The target was a DUF2267 domain-containing protein from Actinomycetes, of which the sequence used here may represent a single domain.

Target sequence: MKYDELIAQVRQTATTFETNEQAESATRTVLTELGKRLGNNEASDLAAQLPPELKDILTDNSDNSGTVDDLDDFLRRVAEHKKAGTTPEEALDHAAAVFSTLAQFVSAGELDDLKSQLPASFSQLLRAD

The starting design was a 63-residue minibinder: NSPEDMITIEEYLALLREKRRELREAERRGDSEATLQIMIEIVLLKRSLKRFKRRVERERRQQ

The two are predicted to dock like this:
């Protein structure tokens, strides 16, 4: 899958973006926080299915926690990256759009592995729209 | 906008207003679990409305 197609799908899915740049920034932010919650092997496996522009975000951030926070904590951290004006609802819209896009484009086996590594609250977002 | 389109859009907006009220109540009582669940419902409802508006616009342009 090409980078531009992934970003376009994220923009189309979310309700809060007006530009590709906003969708791009949100995608990178969500993947940064996701990467922190993945072990090295899972981060590498997921990165293998992403466009080259996004692979390092996952692999560079793995190993920082190894412990997966609940969805509330995840969304708070996503909102903090945006610096000003990002609400929890906007962070949720962004994260849900990215996760829905991943669910469409990664293999079913990779999606199952991802769901098994994350708390059950994340599964609501890891579905194709 | 046709009358049917406005009725359905108004139904979505009414549901959103109801969910917004429920969210404020959950936040006021400090119910973090309910707050998260209601926000998920709001996000999904907003997406359904966005898809519906796009479908209506496409159908209008094809007339």
């Amino acid at each position: 899958m090409k980078y531009d197609e992934l970003i376009a799908q994220v923009r189309q899915t979310a309700t809060t973006f007006e530009t590709n740049e906003q969708a791009e920034s949100a995608t990178r932010t969500v993947l940064t926080e996701l990467g922190k919650r993945l072990g090295n092997n899972e981060a590498s496996d997921l990165a293998a299915q992403l466009p080259p522009e996004l692979k390092d975000i996952l692999t560079d951030n793995s190993d920082n926690s190894g412990t997966v926070d609940d969805l509330d904590d995840f969304l708070r951290r996503v909102a903090e990256h945006k610096k000003a004006g990002t609400t929890p609802e906007e962070a949720l819209d962004h994260a849900a759009a990215v996760f829905s896009t991943l669910a469409q484009f990664v293999s079913a086996g990779e999606l199952d592995d991802l769901k098994s590594q994350l708390p059950a609250s994340f599964s609501q977002l890891l579905r194709a729209d | 906008n046709s009358p049917e389109d406005m009725i359905t859009i108004e139904e979505y907006l009414a549901l959103l207003r109801e969910k917004r009220r429920e969210l404020r109540e959950a936040e006021r009582r400090g119910d973090s679990e309910a707050t998260l669940q209601i926000m998920i419902e709001i996000v999904l409802l907003k997406r359904s409305l966005k898809r519906f508006k796009r479908r209506v616009e496409r159908e209008r342009r094809q007339q």

The site on the target comprised the helical residues R11–T13, L71, D72, L75, P88, E89, L92, D93, A96, A97, Q124 and L125, and the loop residues A14, T15, R127 and D129. The binder faced it mainly with its second helix. There, L36, M39, I40 and V43 formed a nonpolar strip across target L71, P88, E89, L92 and D93, while K46, R47, K50 and R51 met the surface around target Q12–T15, E89, A96 and D129. From the first helix, R20 made a salt bridge with target E89.

All structures and binding effects described here were predicted by computation, and none was measured experimentally. Each mutant was made from, and compared with, the best design up to that point, termed the parent sequence.

The K50Y form of the binder was predicted to grip the target less tightly. Lysine had hydrogen-bonded to the backbone of target Q12 and A14 and rested against T15. Tyrosine kept only the T15 contact, which binder K46 now lost. Binder Q37 gained a hydrogen bond to target Q124, but this apparently did not make up for the missing backbone bonds.

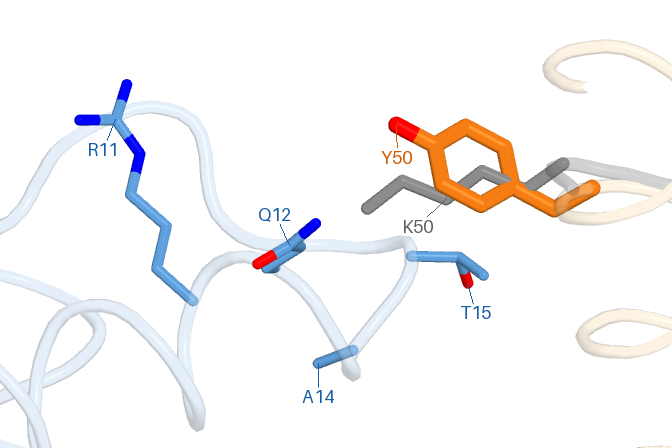
K50Y beside target R11, Q12, A14 and T15, with the old side chain in gray, the new one in orange and the target's residues in blue. Dashes in these pictures mark polar contacts in a single prediction; some don't hold up in repeat predictions, and the text doesn't count them.

With R51L introduced, the computed affinity for the target held about steady. The salt bridge from arginine to target D129 disappeared, and leucine found no lasting contact in its place. The ion pair therefore seemed to contribute little, as is common for charges exposed to water.

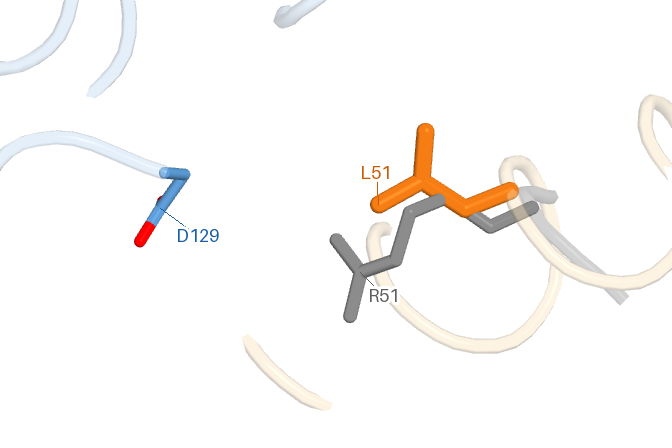
R51L and target D129.

Under Q37M and I40V together, the modelled interface became weaker. Methionine at 37, like glutamine, only grazed target Q124. Valine at 40 kept the contact with target L92 and added Q124, while binder R47 gained a hydrogen bond to the backbone of target A96. These contacts did not explain the decline, and neither edit could be singled out.

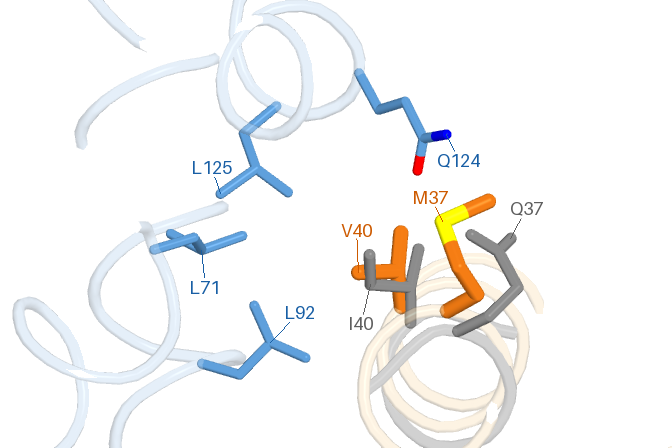
I40V and Q37M with target L71, L92, Q124 and L125.

I40R was predicted to be strongly detrimental to binding relative to the parent sequence. Isoleucine had lain against target L92, whereas the mutant could not be placed on the target with confidence. Its contacts were thus unknown, although a bulky guanidinium group may have been hard to accommodate beside that leucine.

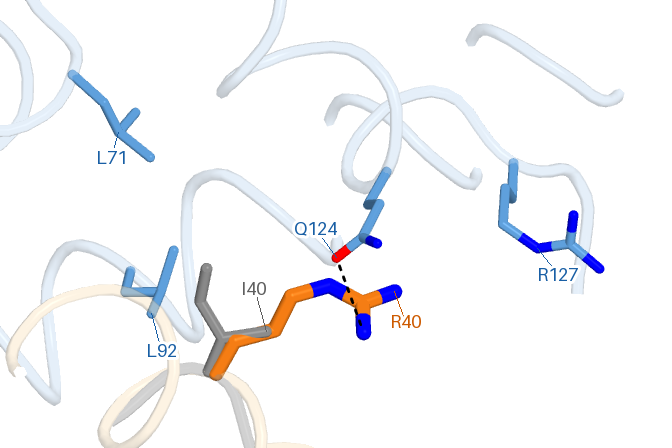
I40R among target L71, L92, Q124 and R127.

The K46R form was expected to hold the target about as tightly as the parent sequence. Arginine preserved the salt bridge with target E89 and replaced lysine's packing against T15 with a hydrogen bond. Elsewhere, binder Q37 bonded to target Q124, and binder M39 lost contact with E89. Either long, basic side chain appeared to serve at 46.

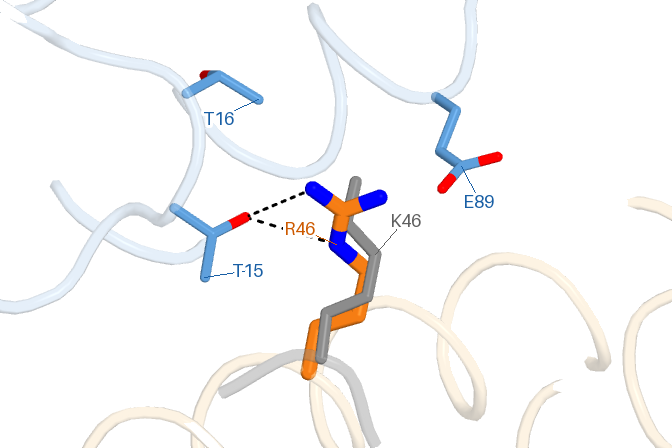
K46R with target T15, T16 and E89.

With L36F introduced, the predicted affinity fell. Leucine, at one end of the nonpolar strip, had packed against target L71, but phenylalanine lay against D72 instead. Exchanging a hydrophobic partner for an acidic one probably left the ring less favorably buried.

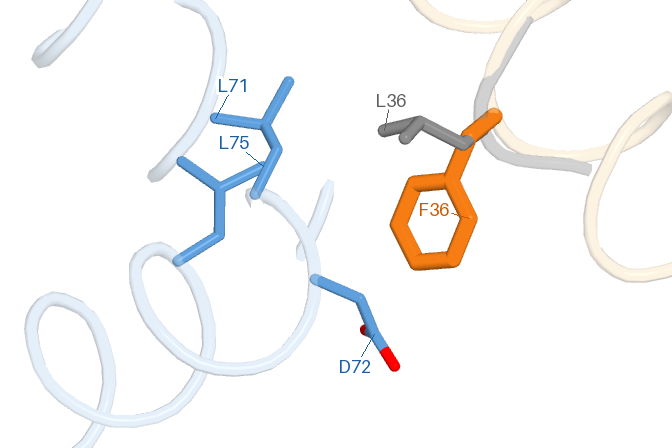
L36F near target L71, D72 and L75.

Under K50Q, the computed interface weakened. Glutamine retained the hydrogen bond to the backbone of target A14 and the contact with T15, but lost the bond to Q12. The link between binder Q37 and target Q124 appeared again. A shorter, neutral amide seemed unable to replace lysine's ammonium group, which can donate to several backbone carbonyls at once.

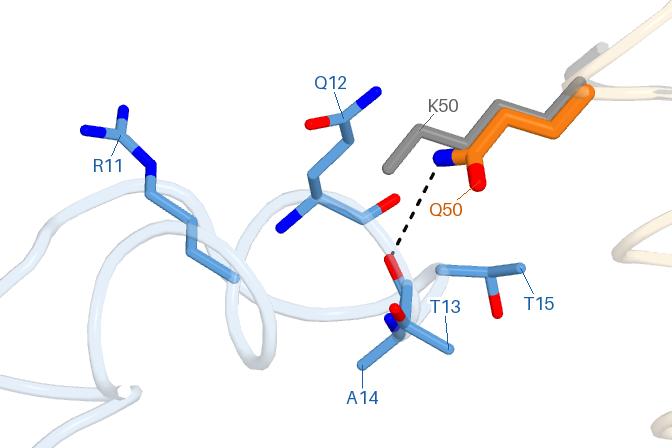
K50Q alongside target R11, Q12, T13, A14 and T15.

V43M was likely, by prediction, to be detrimental to binding. Valine sat against target L92 and D93, and methionine touched both while extending to A96. However, binder K46 lost its contact with target T15. The longer side chain may have crowded the middle of the interface and disturbed its neighbor, so that touching more of the target brought no benefit.

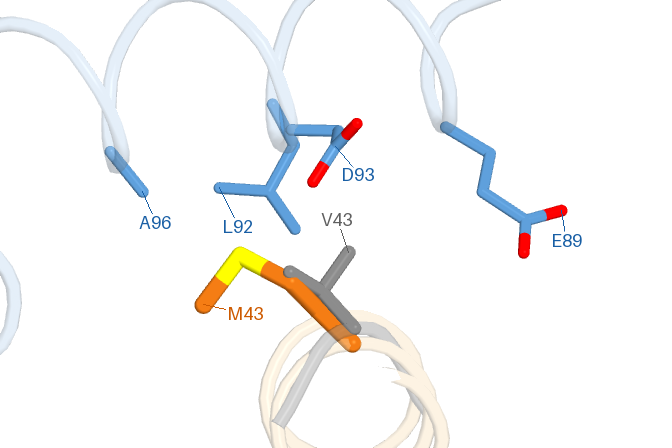
V43M with target E89, L92, D93 and A96.

The form carrying M39I and R54N was predicted to bind less tightly. Isoleucine met the same target residues as methionine, namely P88, E89 and L92, while asparagine lost arginine's marginal contact with Q12. Binder I40 also reached target L71, and binder R47 hydrogen-bonded to target S100. The contacts offered no clear cause, and the effects of the two edits could not be separated.

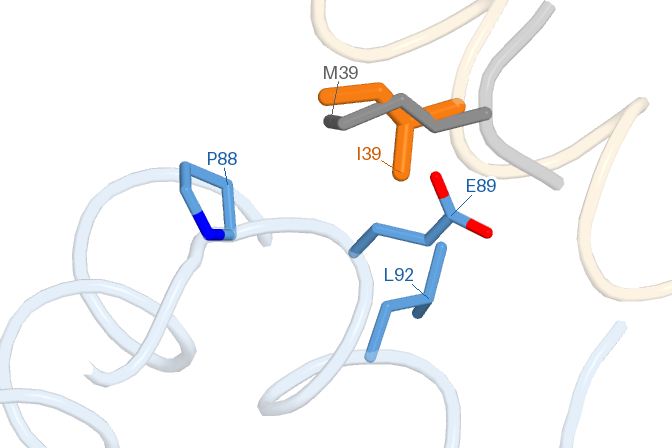
M39I facing target P88, E89 and L92.

With V43A and K50Y introduced, the computed affinity fell sharply. No reliable bound arrangement emerged, so the fate of the contacts with target L92 and D93, and with Q12, A14 and T15, could not be followed. K50Y alone had been less damaging, which suggested that V43A added to the loss, perhaps because alanine left the space over L92 underfilled.

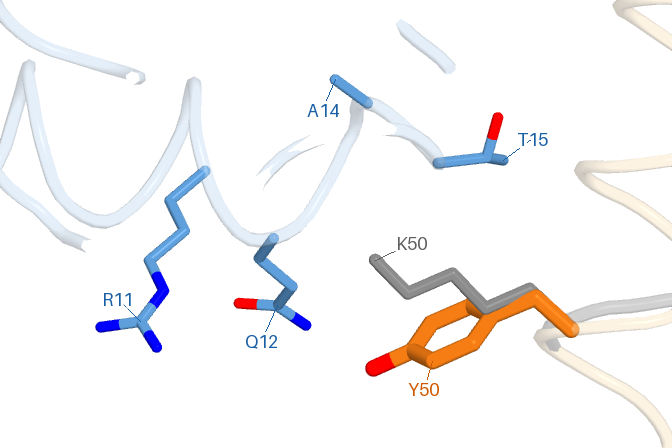
K50Y with target R11, Q12, A14 and T15, the mutant being laid onto the pose of the parent sequence.

Under E18R and R54M, the modelled interface became stronger. Position 18, in the first helix, made no persistent contact with the target as either residue. At 54, methionine settled against target Q12, which arginine had only brushed. This packing was a plausible source of the gain, but an indirect effect of the charge reversal at 18 could not be excluded. Both edits were carried forward in the new parent sequence.

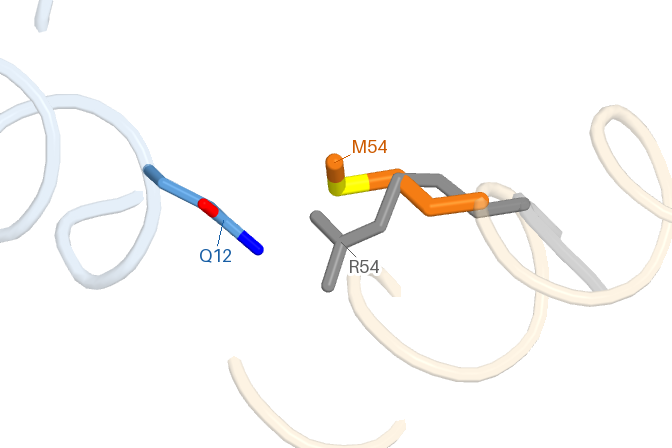
R54M and target Q12.

K50R was predicted to be highly detrimental to binding. In the parent sequence, lysine now hydrogen-bonded to the backbone of target R11 as well as Q12 and A14. Arginine lost the R11 bond and packed against Q12 rather than T15, while binder I40 gained contact with target L71. Since the charge was conserved, the results at 50 pointed to a need for lysine's particular reach and compact tip.

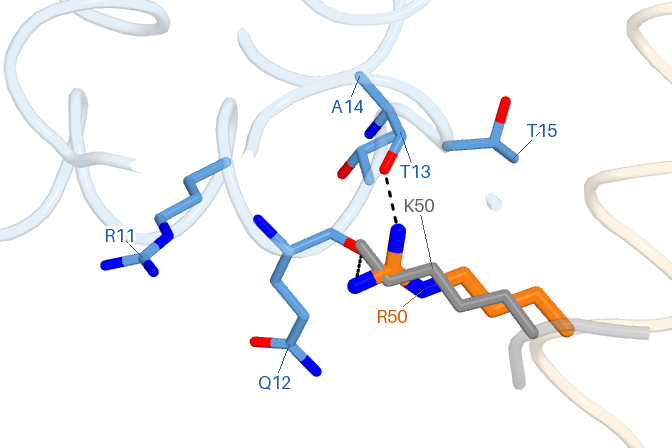
K50R next to target R11, Q12, T13, A14 and T15.

The R47Q form was predicted to grip the target far more tightly. In the parent sequence, arginine lay against target T13 and A96, bonded to the A96 backbone and formed a salt bridge with D129. Glutamine kept only T13 from these, and instead hydrogen-bonded to both the side chain and the backbone of target D93. Binder I40 also gained contact with target L71. A smaller polar group anchored on D93 seemed to fit this space better than an arginine stretching toward D129. This mutant became the parent sequence.

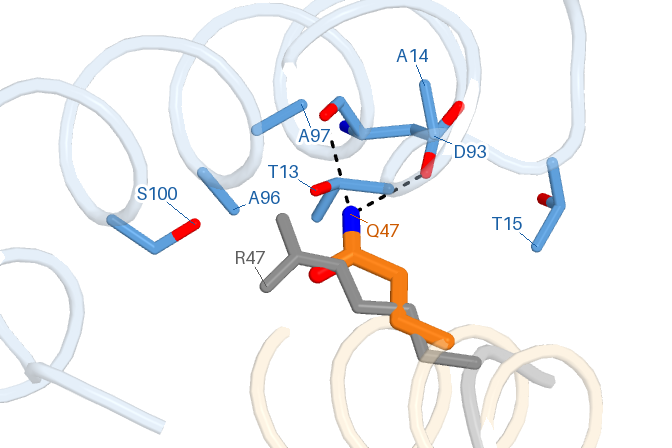
R47Q among target T13, A14, T15, D93, A96, A97 and S100.

With Q47N introduced, the predicted affinity dropped steeply. Asparagine still touched target T13 but no longer bonded to D93. Binder R20 and K46 also lost their salt bridges with target E89, and binder L36 parted from target L71. The same amide, one methylene shorter, presumably fell short of D93, and the wider interface may have loosened as a result.

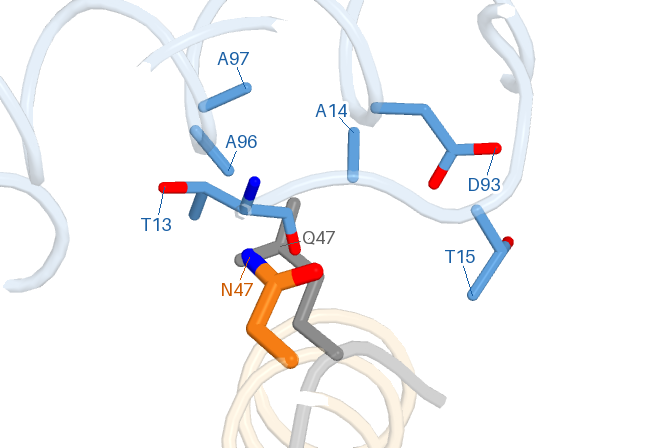
Q47N with target T13, A14, T15, D93, A96 and A97.

Under A34R, the computed interface became neither appreciably stronger nor weaker. Although position 34 belonged to the second helix, neither alanine nor arginine made steady contact with the target. The added charge apparently had no partner to act on, and the edit was not retained.

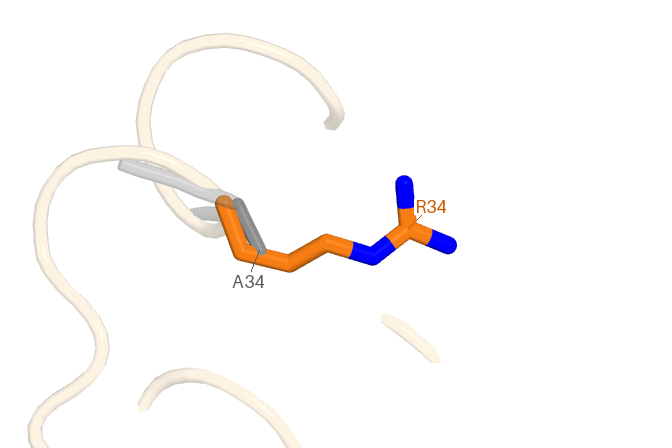
A34R, with no target residue close enough to be drawn.

Q47H was likely to be about neutral for binding, according to the prediction. Histidine kept the contact with target T13 and the hydrogen bond to the D93 side chain. It gave up the bond to the D93 backbone but laid its ring against A96 and A97, which may have compensated. Glutamine remained in the parent sequence.

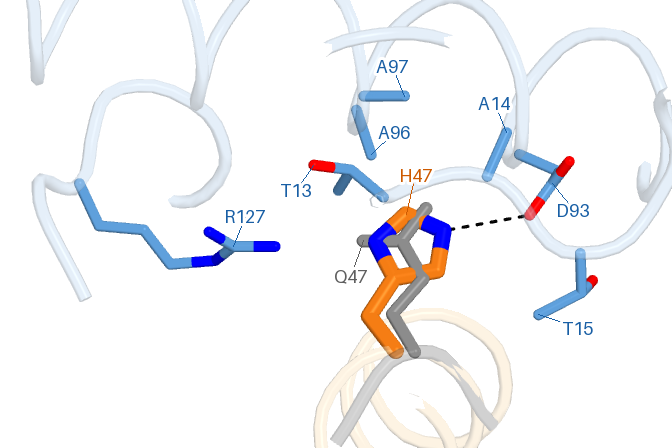
Q47H with target T13, A14, T15, D93, A96, A97 and R127.

The form carrying I40K and L44F was expected to bind about as tightly as the parent sequence. Isoleucine had packed against target L71, L92 and Q124. Lysine kept both leucine contacts, presumably through its aliphatic stem, and hydrogen-bonded to Q124 and the backbone of S121. Phenylalanine at 44 rested on target R127, which leucine had scarcely reached, and binder Q37 lost its bond to Q124. Despite the result with I40R, a positive charge could thus be accommodated at 40, at least alongside L44F. Neither edit was retained.

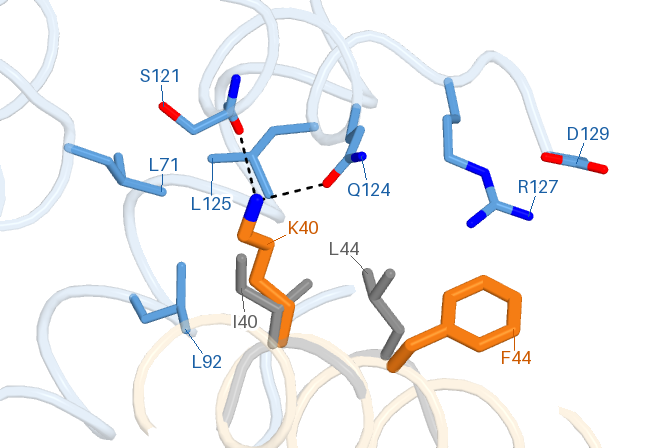
I40K and L44F with target L71, L92, S121, Q124, L125, R127 and D129.

With M39F introduced, the modelled affinity fell. Phenylalanine covered target P88, E89 and L92 just as methionine had, but binder L36 lost contact with target L71. The rigid ring may have displaced that end of the helix, whereas flexible, unbranched methionine could adapt to the surface.

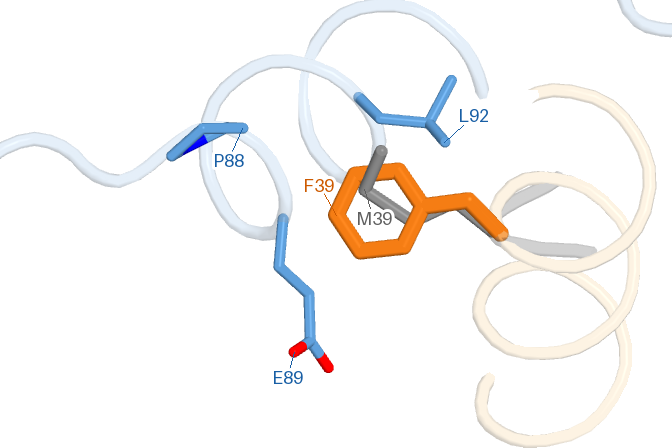
M39F against target P88, E89 and L92.

Under L44W and Q47Y, the predicted interface became much weaker. Tryptophan packed against target S100, L125 and R127, where leucine had made only glancing contacts. Tyrosine kept the hydrogen bonds to D93 and spread across T13–T15, A96 and A97, also bonding to the A97 backbone. However, binder R20 and K46 lost their salt bridges with target E89, binder V43 left target D93, and binder E27 came close to the like charge of E89. The two large rings may have shifted the binder, although the individual share of each was unknown.

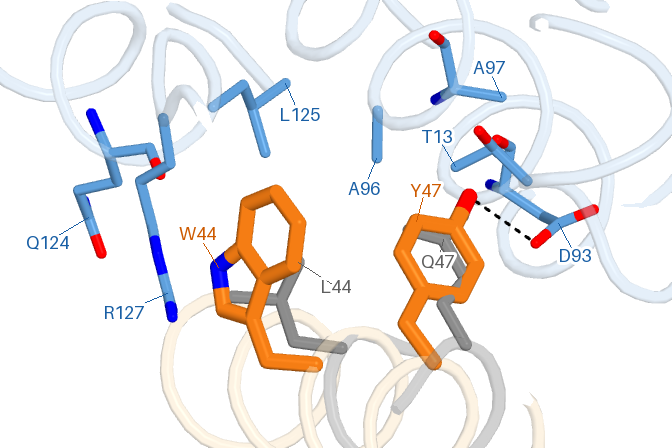
Q47Y and L44W with target T13, D93, A96, A97, Q124, L125 and R127.

The best design overall carried E18R, R47Q and R54M. It was predicted to bind far better than the starting design, and its interface was modelled with confidence.

Final sequence: NSPEDMITIEEYLALLRRKRRELREAERRGDSEATLQIMIEIVLLKQSLKRFKMRVERERRQQ

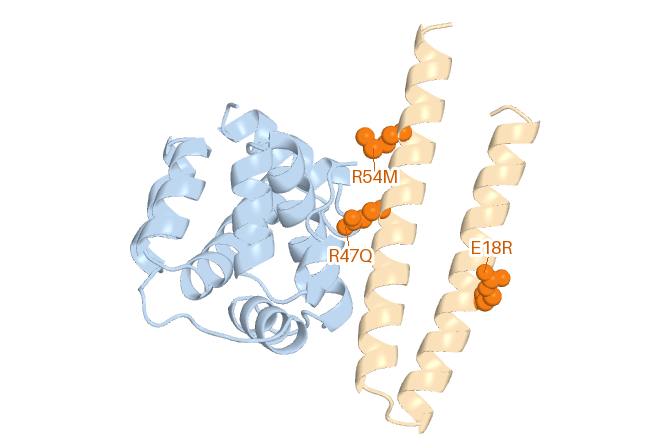
The whole final complex, with the target in pale blue, the binder in pale orange and the side chains that differ from the start as orange spheres.

Taken together, the predictions favored a binder that covered target L71, P88 and L92 with closely fitted aliphatic side chains: leucine at 36, methionine at 39, isoleucine at 40 and valine at 43. Along the same helix, they favored glutamine at 47, or about equally histidine, to hydrogen-bond with target D93, and specifically lysine at 50 to engage the backbone of target R11, Q12 and A14. Basic residues at 20 and 46 paired with target E89, with either lysine or arginine serving at 46. Methionine at 54, against target Q12, was favored in combination with R18, while the substitutions tried at 34 and 51 made little difference.

The predictions argued against phenylalanine at 36 or 39, methionine and probably alanine at 43, arginine at 40, 47 or 50, tyrosine or glutamine at 50, asparagine at 47, and the pairing of tryptophan at 44 with tyrosine at 47. On this target, added bulk was generally less useful than a side chain of the length needed to reach its partner without disturbing the rest of the helix.